# Side-chain replacements in a minibinder against a bacterial DUF4189 protein

The target is a bacterial DUF4189 domain-containing protein.

Target sequence: MKKHLVVSLVALLATGCMSTQKDWSATGGSKSDGTVKLSYQHGLFESPTVSEEQAIRVASKRCQAWGYSSAEAFGGVTKNCNSPSANGCNSWLITKEYQCTGQLQQ

Starting binder: SLVRLIRKLIRQGQFRGARHLLMYYRRENGEREVKRLLREVLRENPEFRRYMEEQVQAFQNGEAEFDEEYYSEREYRRFFRDAEEVLQQL

Predicted complex (target, then binder):
């Protein structure tokens, strides 16, 4: 009669890793260079999910406010430790950069 | 890819954006790779070549302003030195 023990162990393993929707936020950039930095954070027990569609929407909105047309990703994702500990890293800052394109003629 | 985006910006006349991405390309791939790409794009686009010549000259004259949020002063100096060397050999 070990069903409750097995179910409890499975439940503990399932609750130890959570899929978490994260939104990209504009955290930097340059109007003159036409660049936008987007970032989010996640913790040790989070399995983050992100949307490129949401990222492009945020970056493009910033680009359009500057007079460009849209945004494209140009670099990889950087991952920096925000909260170091003796066991490694407790949380990370994830950053991705976008290039504004299609400058309006005036 | 990054190279395709750089060429797209050059075709569209977004030269300052192309310069920004070329500096990023140098950071990721090193001096040898950015000089190779610079040779290609400067030969292919006379307007971009003229833009880069003006930028190098402004840098040499102490007239360039740096936005150190993205790149250090040292990164700017290395990039403009690389660009000058390529331009002298075209």
């Amino acid at each position: 009669m070990k069903k409750h023990l097995v179910v409890s162990l499975v439940a503990l393993l399932a609750t130890g890793c959570m899929s978490t929707q994260k939104d990209w936020s504009a955290t930097g950039g340059s109007k003159s260079d036409g660049t936008v930095k987007l970032s989010y954070q996640h913790g040790l027990f989070e399995s983050p999910t992100v949307s490129e569609e949401q990222a492009i929407r945020v970056a493009s909105k910033r680009c359009q406010a500057w007079g460009y047309s849209s945004a494209e990703a140009f670099g990889g994702v950087t991952k920096n430790c925000n909260s170091p500990s003796a066991n490694g890293c407790n949380s990370w800052l994830i950053t991705k950069e976008y290039q504004c394109t299609g400058q309006l003629q005036q | 890819s990054l190279v395709r985006l750089i060429r797209k910006l050059i075709r569209q006349g977004q030269f300052r954006g192309a310069r920004h991405l070329l500096m990023y390309y140098r950071r990721e791939n090193g001096e040898r790779e950015v000089k190779r790409l610079l040779r290609e794009v400067l030969r292919e686009n006379p307007e971009f070549r003229r833009y880069m010549e003006e930028q190098v000259q402004a840098f040499q004259n102490g007239e360039a302003e740096f936005d150190e949020e993205y790149y250090s002063e040292r990164e700017y100096r290395r990039f403009f030195r690389d660009a000058e060397e390529v331009l002298q050999q075209l």

Every structure and binding effect described here comes from computer prediction, not from measurement.

## Y24R

Problem: Is predicted binding worse or better with Y24R?

Solution: Neither; it is about the same, so the starting design remains the current lead. The binder's Tyr24, in helix 2, rests against the target's Phe74 and Gly75. Arginine keeps the Phe74 contact, loses Gly75 and forms a salt bridge with the target's Glu97. The new charge pair may simply offset the lost ring.

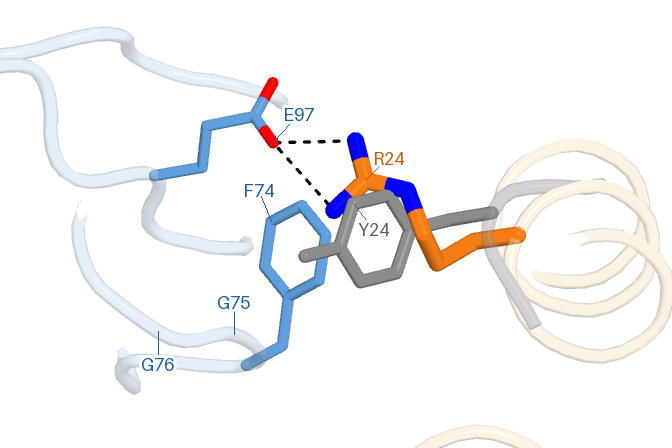
Y24R beside the target's Phe74, Gly75 and Glu97, with the old side chain gray, the new one orange and target residues blue. Here and below, any dashes link polar atoms that lie close in one sampled model; a bond that most other predictions lack is treated as absent in the text.

## L2Y, L5Y and Y70P

Problem: How would L2Y, L5Y and Y70P change the binder's engagement with the target?

Solution: They weaken predicted engagement and are dropped. In the binder's helix 1, Leu2 grazes the target's Phe74, while Leu5 sits against its Glu72, Phe74 and Gln99. The binder's loop residue Tyr70 lies on the target's Lys37 and Glu97. The mutant has no reliable placement, so crowding by the new tyrosines and loss of the loop's ring are only possible explanations.

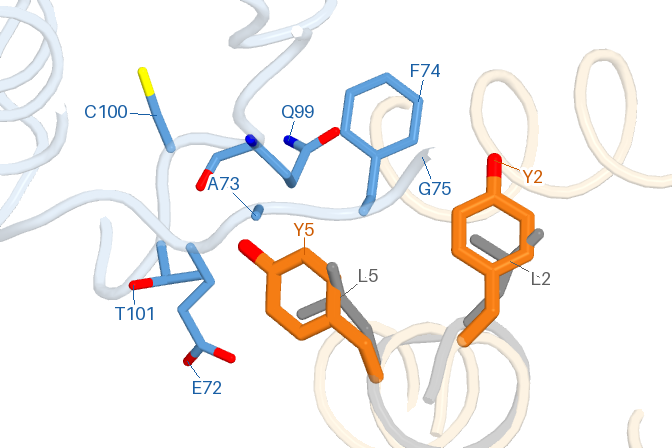
L5Y and L2Y overlaid on the earlier pose, near the target's Glu72, Phe74 and Gln99.

## R16L

Problem: Good or bad for predicted binding: R16L?

Solution: Bad, and it is discarded. The binder's Arg16, in helix 2, leans on the target's Ser32 and forms a salt bridge with its Asp33. Leucine cannot pair with a carboxylate, and the mutant's position becomes uncertain. Since this replacement comes alone, it suggests that the charge pair matters.

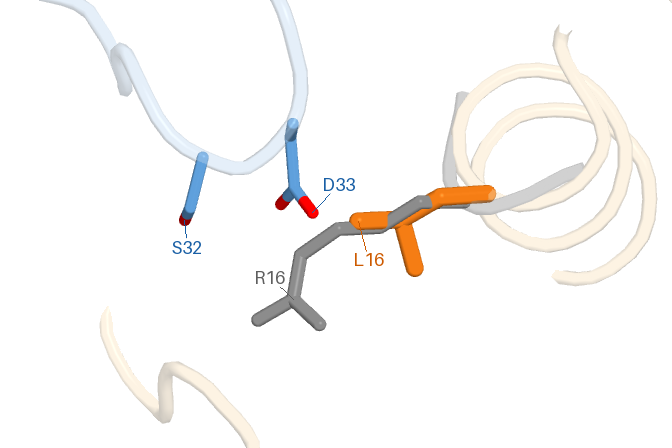
R16L beside the target's Ser32 and Asp33.

## K8R, Y24I and E69K

Problem: Would you keep the mutant with K8R, Y24I and E69K, or drop it?

Solution: Drop it; predicted binding suffers. In the current lead, Lys8 of helix 1 pairs with the target's Glu72, Tyr24 covers its Phe74 and Gly75, and the loop's Glu69 brushes its Gly28 and Gly29. Arginine preserves the charge at position 8, isoleucine shortens the reach at 24, and lysine reverses the charge at 69. No dependable pose emerges, and the cause cannot be singled out.

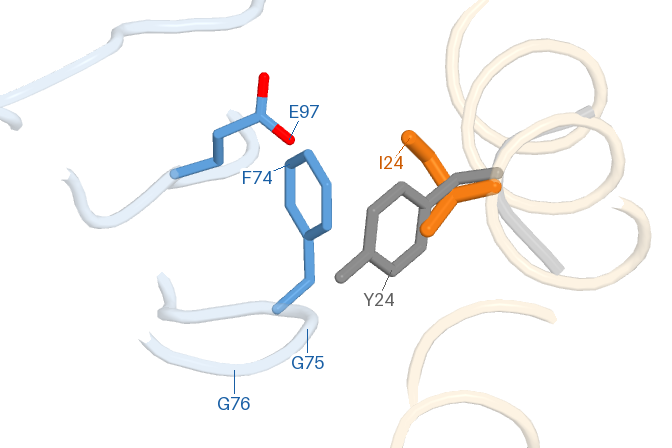
Y24I near the target's Phe74, Gly75 and Glu97.

## Q12E, Q14N and Y70F

Problem: Is predicted binding worse or better with Q12E, Q14N and Y70F?

Solution: Neither; it hardly moves, and the current lead stays. In helix 1, the binder's Gln12 only skims the target's Thr101 and Gly102, whereas Glu12 hydrogen-bonds to the Gly102 backbone. In the following loop, the shorter Asn14 loses Gln14's hydrogen bonds to the backbone of the target's Cys100 and Gly102. The binder's Phe70 adds the target's Gly29 and Thr35 to its contacts, and the binder's Arg19 gains a salt bridge to the target's Asp33. Gains and losses may cancel.

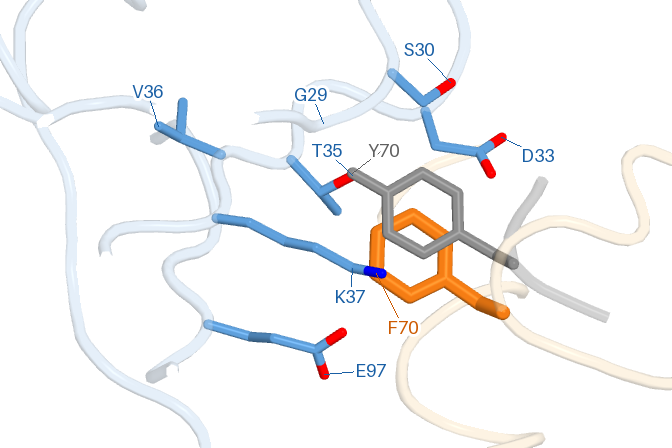
Y70F among the target's Gly29, Thr35, Lys37 and Glu97.

## L5W and Y70F

Problem: How would L5W and Y70F change the binder's engagement with the target?

Solution: They are predicted to weaken it and are set aside. The mutant cannot be placed with confidence. Y70F removes only a hydroxyl and was tolerated in the previous combination, so suspicion falls on the binder's Trp5. Its large ring may not fit where leucine meets the target's Glu72, Phe74 and Gln99.

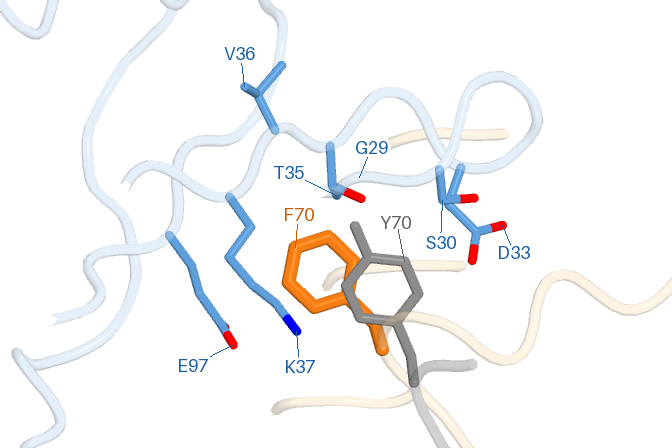
Y70F near the target's Thr35, Lys37 and Glu97.

## L9H, R16D and H20Y

Problem: Good or bad for predicted binding: L9H, R16D and H20Y?

Solution: Bad, so none is carried forward. The binder's Leu9, in helix 1, touches the target's Gln99. Its His20, in helix 2, hydrogen-bonds to the target's Asp33 and rests on Thr35. The mutant's pose is unresolved, but R16D would turn attraction to Asp33 into repulsion, consistent with the R16L result. The more polar His9 and larger Tyr20 may also contribute.

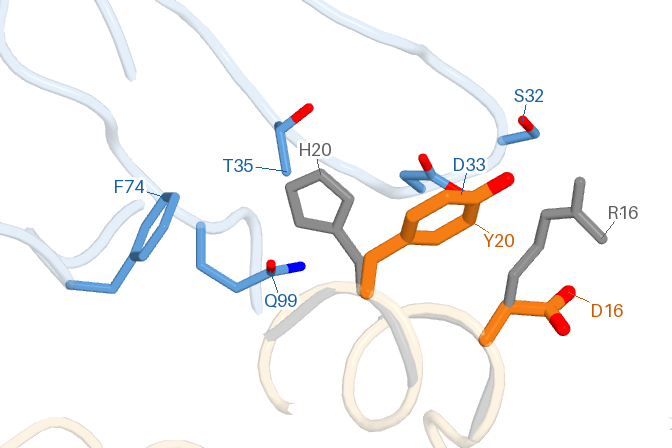
H20Y and R16D overlaid on the earlier pose, near the target's Ser32, Asp33 and Thr35.

## Q14L

Problem: Would you keep the Q14L mutant or drop it?

Solution: Keep it; predicted binding improves, making this the current lead. The binder's loop gives up Gln14's hydrogen bonds to the target backbone, and Leu14 instead nestles against the target's Tyr68, Thr101, Gly102 and Gln103. The binder's Leu9 also reaches the target's Thr101, and its Tyr70 reaches Thr35. Covering this patch with a nonpolar side chain appears to be worth more than hydrogen bonds that must compete with water.

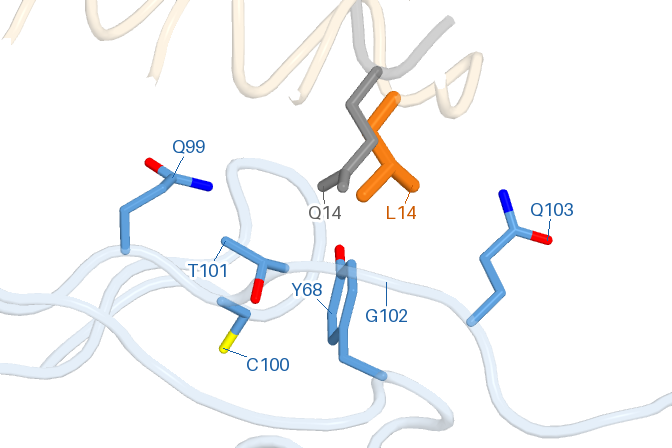
Q14L among the target's Tyr68, Thr101, Gly102 and Gln103.

## Q12D, H20F and Y24L

Problem: Is predicted binding worse or better with Q12D, H20F and Y24L?

Solution: Much worse, and the mutant is dropped. In the current lead, Gln12 hydrogen-bonds to the backbone of the target's Gly102, which the shorter aspartate may not reach. Phenylalanine lacks His20's polar atoms beside the target's Asp33, and leucine offers its Phe74 and Gly75 less surface than Tyr24 does. Without a trustworthy pose, these remain guesses.

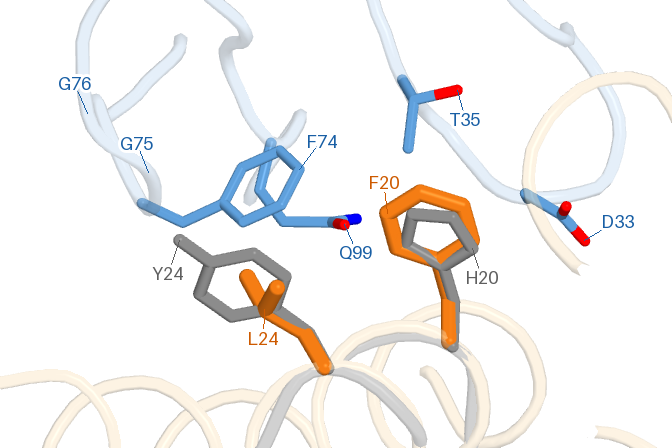
H20F and Y24L overlaid on the earlier pose, near the target's Asp33, Thr35, Phe74 and Gly75.

## L5Y, G17K and L21N

Problem: How would L5Y, G17K and L21N change the binder's engagement with the target?

Solution: They sharply weaken predicted engagement and are discarded, with no clear docking position found. The binder's Leu5, against the target's Glu72 and Gln99, again becomes a bulky ring. In helix 2, Gly17 lies just within reach of the target's Asp33 and Gln99, perhaps leaving no room for lysine. Asparagine may also match Leu21's packing against the target's Phe74 and Gln99 poorly. Any of these could be responsible.

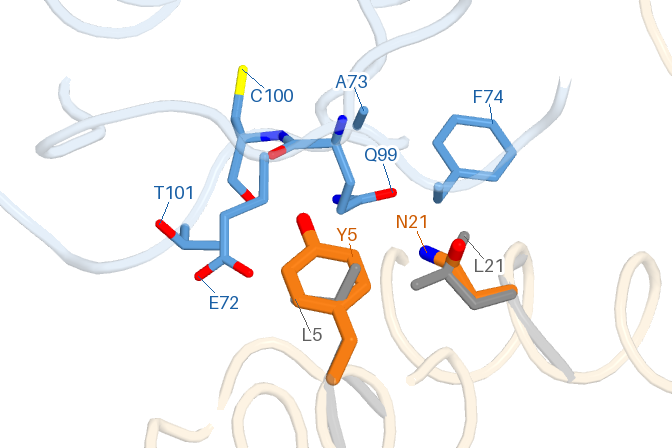
L5Y and L21N overlaid on the earlier pose, near the target's Glu72, Phe74 and Gln99.

## Q12E

Problem: Good or bad for predicted binding: Q12E?

Solution: Neither good nor bad, so the current lead stands. Glutamine and glutamate have similar reach, and both hydrogen-bond to the backbone of the target's Gly102, which probably explains the tie. Elsewhere, the binder's Lys8 gains contact with the target's Thr101, while its Tyr70 loses Thr35.

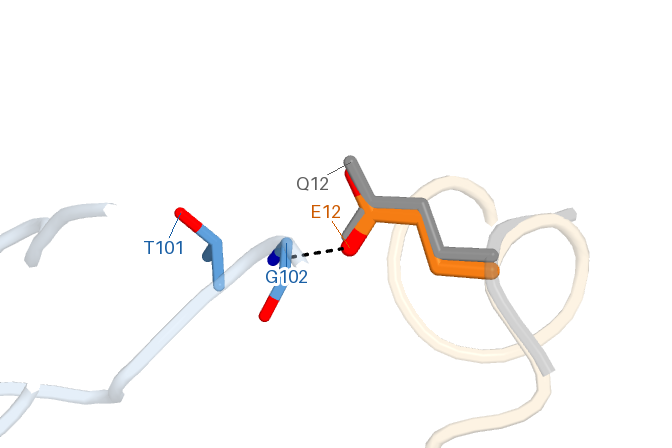
Q12E beside the target's Thr101 and Gly102.

## V3P and D67N

Problem: Would you keep the mutant with V3P and D67N, or drop it?

Solution: Keep it; binding is predicted to improve, and it becomes the current lead. The binder's loop residue Asp67 sits close to the target's Asp33, two negative charges together. Neutral Asn67 only brushes the target's Ser30 and Asp33, and the binder's Tyr70 loses contact with the target's Glu97. Relief of repulsion is a plausible explanation. Position 3, early in helix 1, makes no lasting target contact either way, but an indirect effect of proline cannot be excluded.

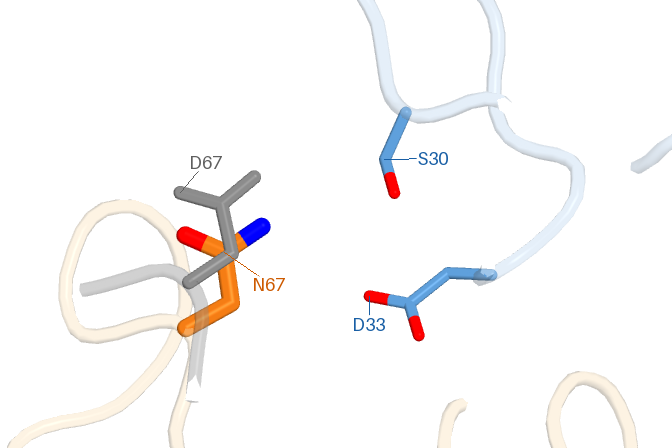
D67N beside the target's Ser30 and Asp33.

## N45S

Problem: Is predicted binding worse or better with N45S?

Solution: Neither; it is essentially unchanged, and the replacement is not kept. Position 45 lies in a binder loop where neither asparagine nor serine consistently touches the target.

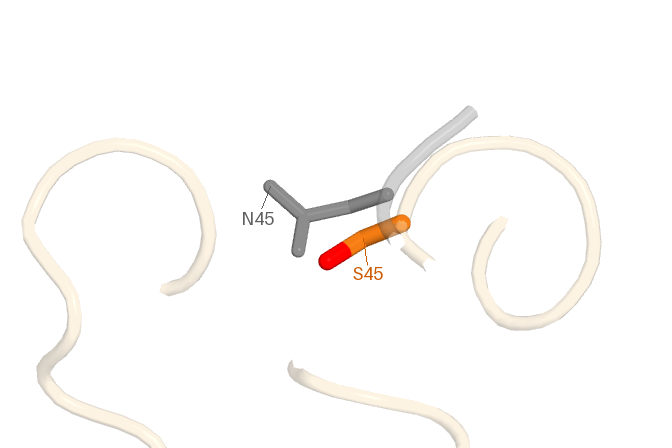
N45S, with no target residue close enough to draw.

## E53R, E68R and Y70F

Problem: How would E53R, E68R and Y70F change the binder's engagement with the target?

Solution: They leave predicted engagement about the same and are not adopted. The binder's charge reversals, at 53 in helix 4 and 68 in a loop, find no steady partner. Its Tyr70 hydrogen-bonds to the target's Thr35 and lies on Lys37, whereas Phe70 lies on Gly29 and Glu97. The binder's Leu5 also loses the target's Gln99. The tie suggests that Tyr70's hydroxyl is dispensable.

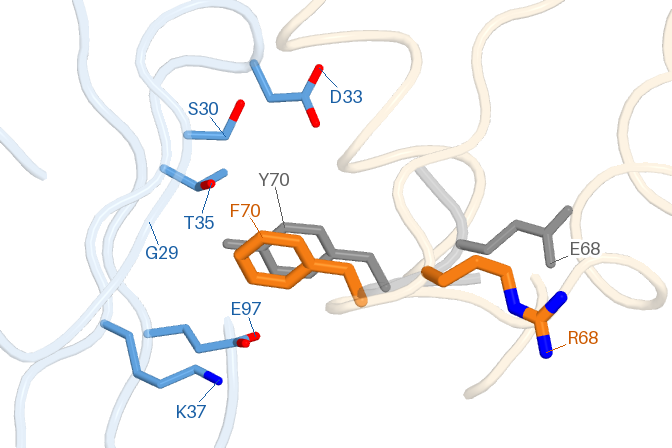
Y70F and E68R near the target's Gly29, Thr35, Lys37 and Glu97.

## Q12E, L21Q and Y51F

Problem: Good or bad for predicted binding: Q12E, L21Q and Y51F?

Solution: Good, and this mutant becomes the current lead. The binder's Gln21 retains leucine's packing against the target's Phe74 and Gln99 and adds a hydrogen bond to Gln99. Its Glu12 keeps the bond to the target's Gly102 and adds a backbone hydrogen bond with Gln103. The binder's His20 regains its bond to the target's Asp33, while Leu5 loses the target's Glu72. Position 51, in helix 4, stays out of steady contact. Q12E alone made little difference earlier, so L21Q is an appealing explanation, but it is never tested alone.

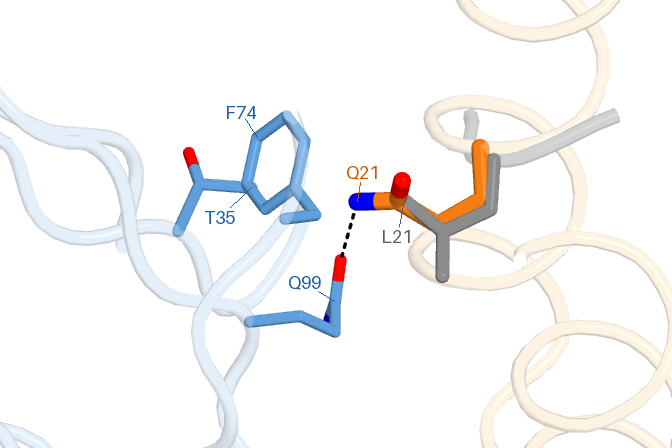
L21Q beside the target's Thr35, Phe74 and Gln99.

## L5H, R19N and Y70D

Problem: Would you keep the mutant with L5H, R19N and Y70D, or drop it?

Solution: Drop it; predicted binding suffers badly, and no convincing pose remains. In the current lead, Leu5 touches the target's Gln99, Arg19 of helix 2 grazes its Asp33, and Tyr70 covers its Gly29, Thr35 and Lys37. Aspartate removes that ring and brings negative charge near the target's Glu97, which may be costly. The polar His5 and the loss of Arg19's charge could also contribute.

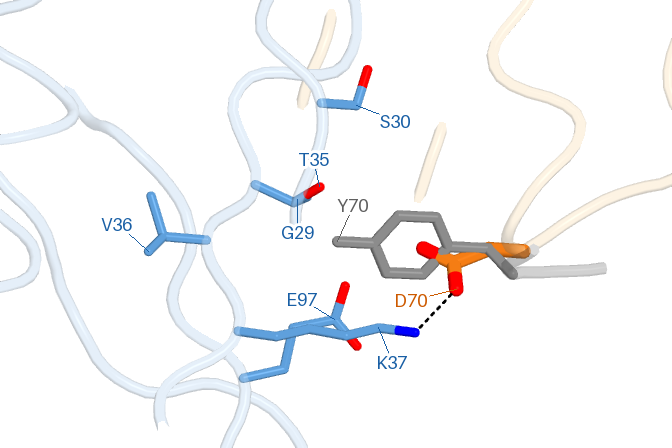
Y70D near the target's Gly29, Thr35, Lys37 and Glu97.

## What the predictions favor against this target

The best design carries V3P, Q12E, Q14L, L21Q, Y51F and D67N. It has a confidently modelled interface and is predicted to bind far better than the start.

Final binder: SLPRLIRKLIREGLFRGARHQLMYYRRENGEREVKRLLREVLRENPEFRRFMEEQVQAFQNGEAEFNEEYYSEREYRRFFRDAEEVLQQL

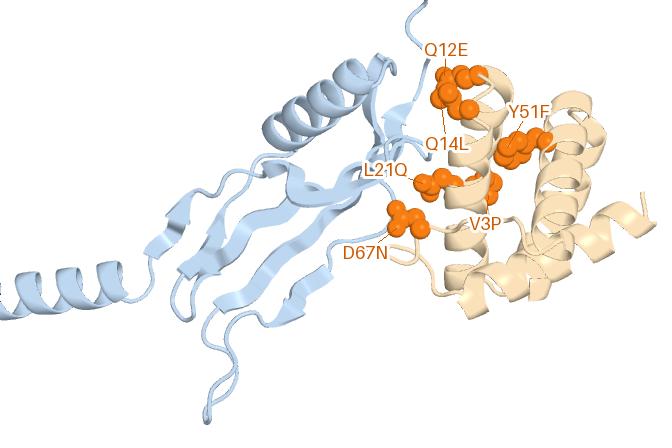
The final complex, with the target pale blue, the binder pale orange and side chains that differ from the start as orange spheres.

The clearest lessons come from single replacements. The predictions favor arginine at binder position 16, paired with the target's Asp33, and nonpolar leucine at 14, against the target's Tyr68 and Thr101 to Gln103. Binder position 12 accepts glutamine or glutamate for bonding to the target's Gly102 backbone. Position 24 accepts tyrosine or arginine, both long enough to lie on the target's Phe74.

The rest of the best model suggests leucines at binder positions 5 and 9 and glutamine at 21 around the target's Gln99, with positive charges at 4 and 8 facing its Glu72. It also places histidine at binder position 20 beside the target's Asp33, and an aromatic ring at 70 over the target's strands near Gly29 and Lys37.

The predictions disfavor losing the binder's Arg16. On the less certain evidence of combined replacements, they also disfavor acidic side chains near the target's Asp33, rings at binder positions 5 and 9, lysine at 17, larger rings at 20, shorter aliphatic side chains at 24, and removing the ring at 70.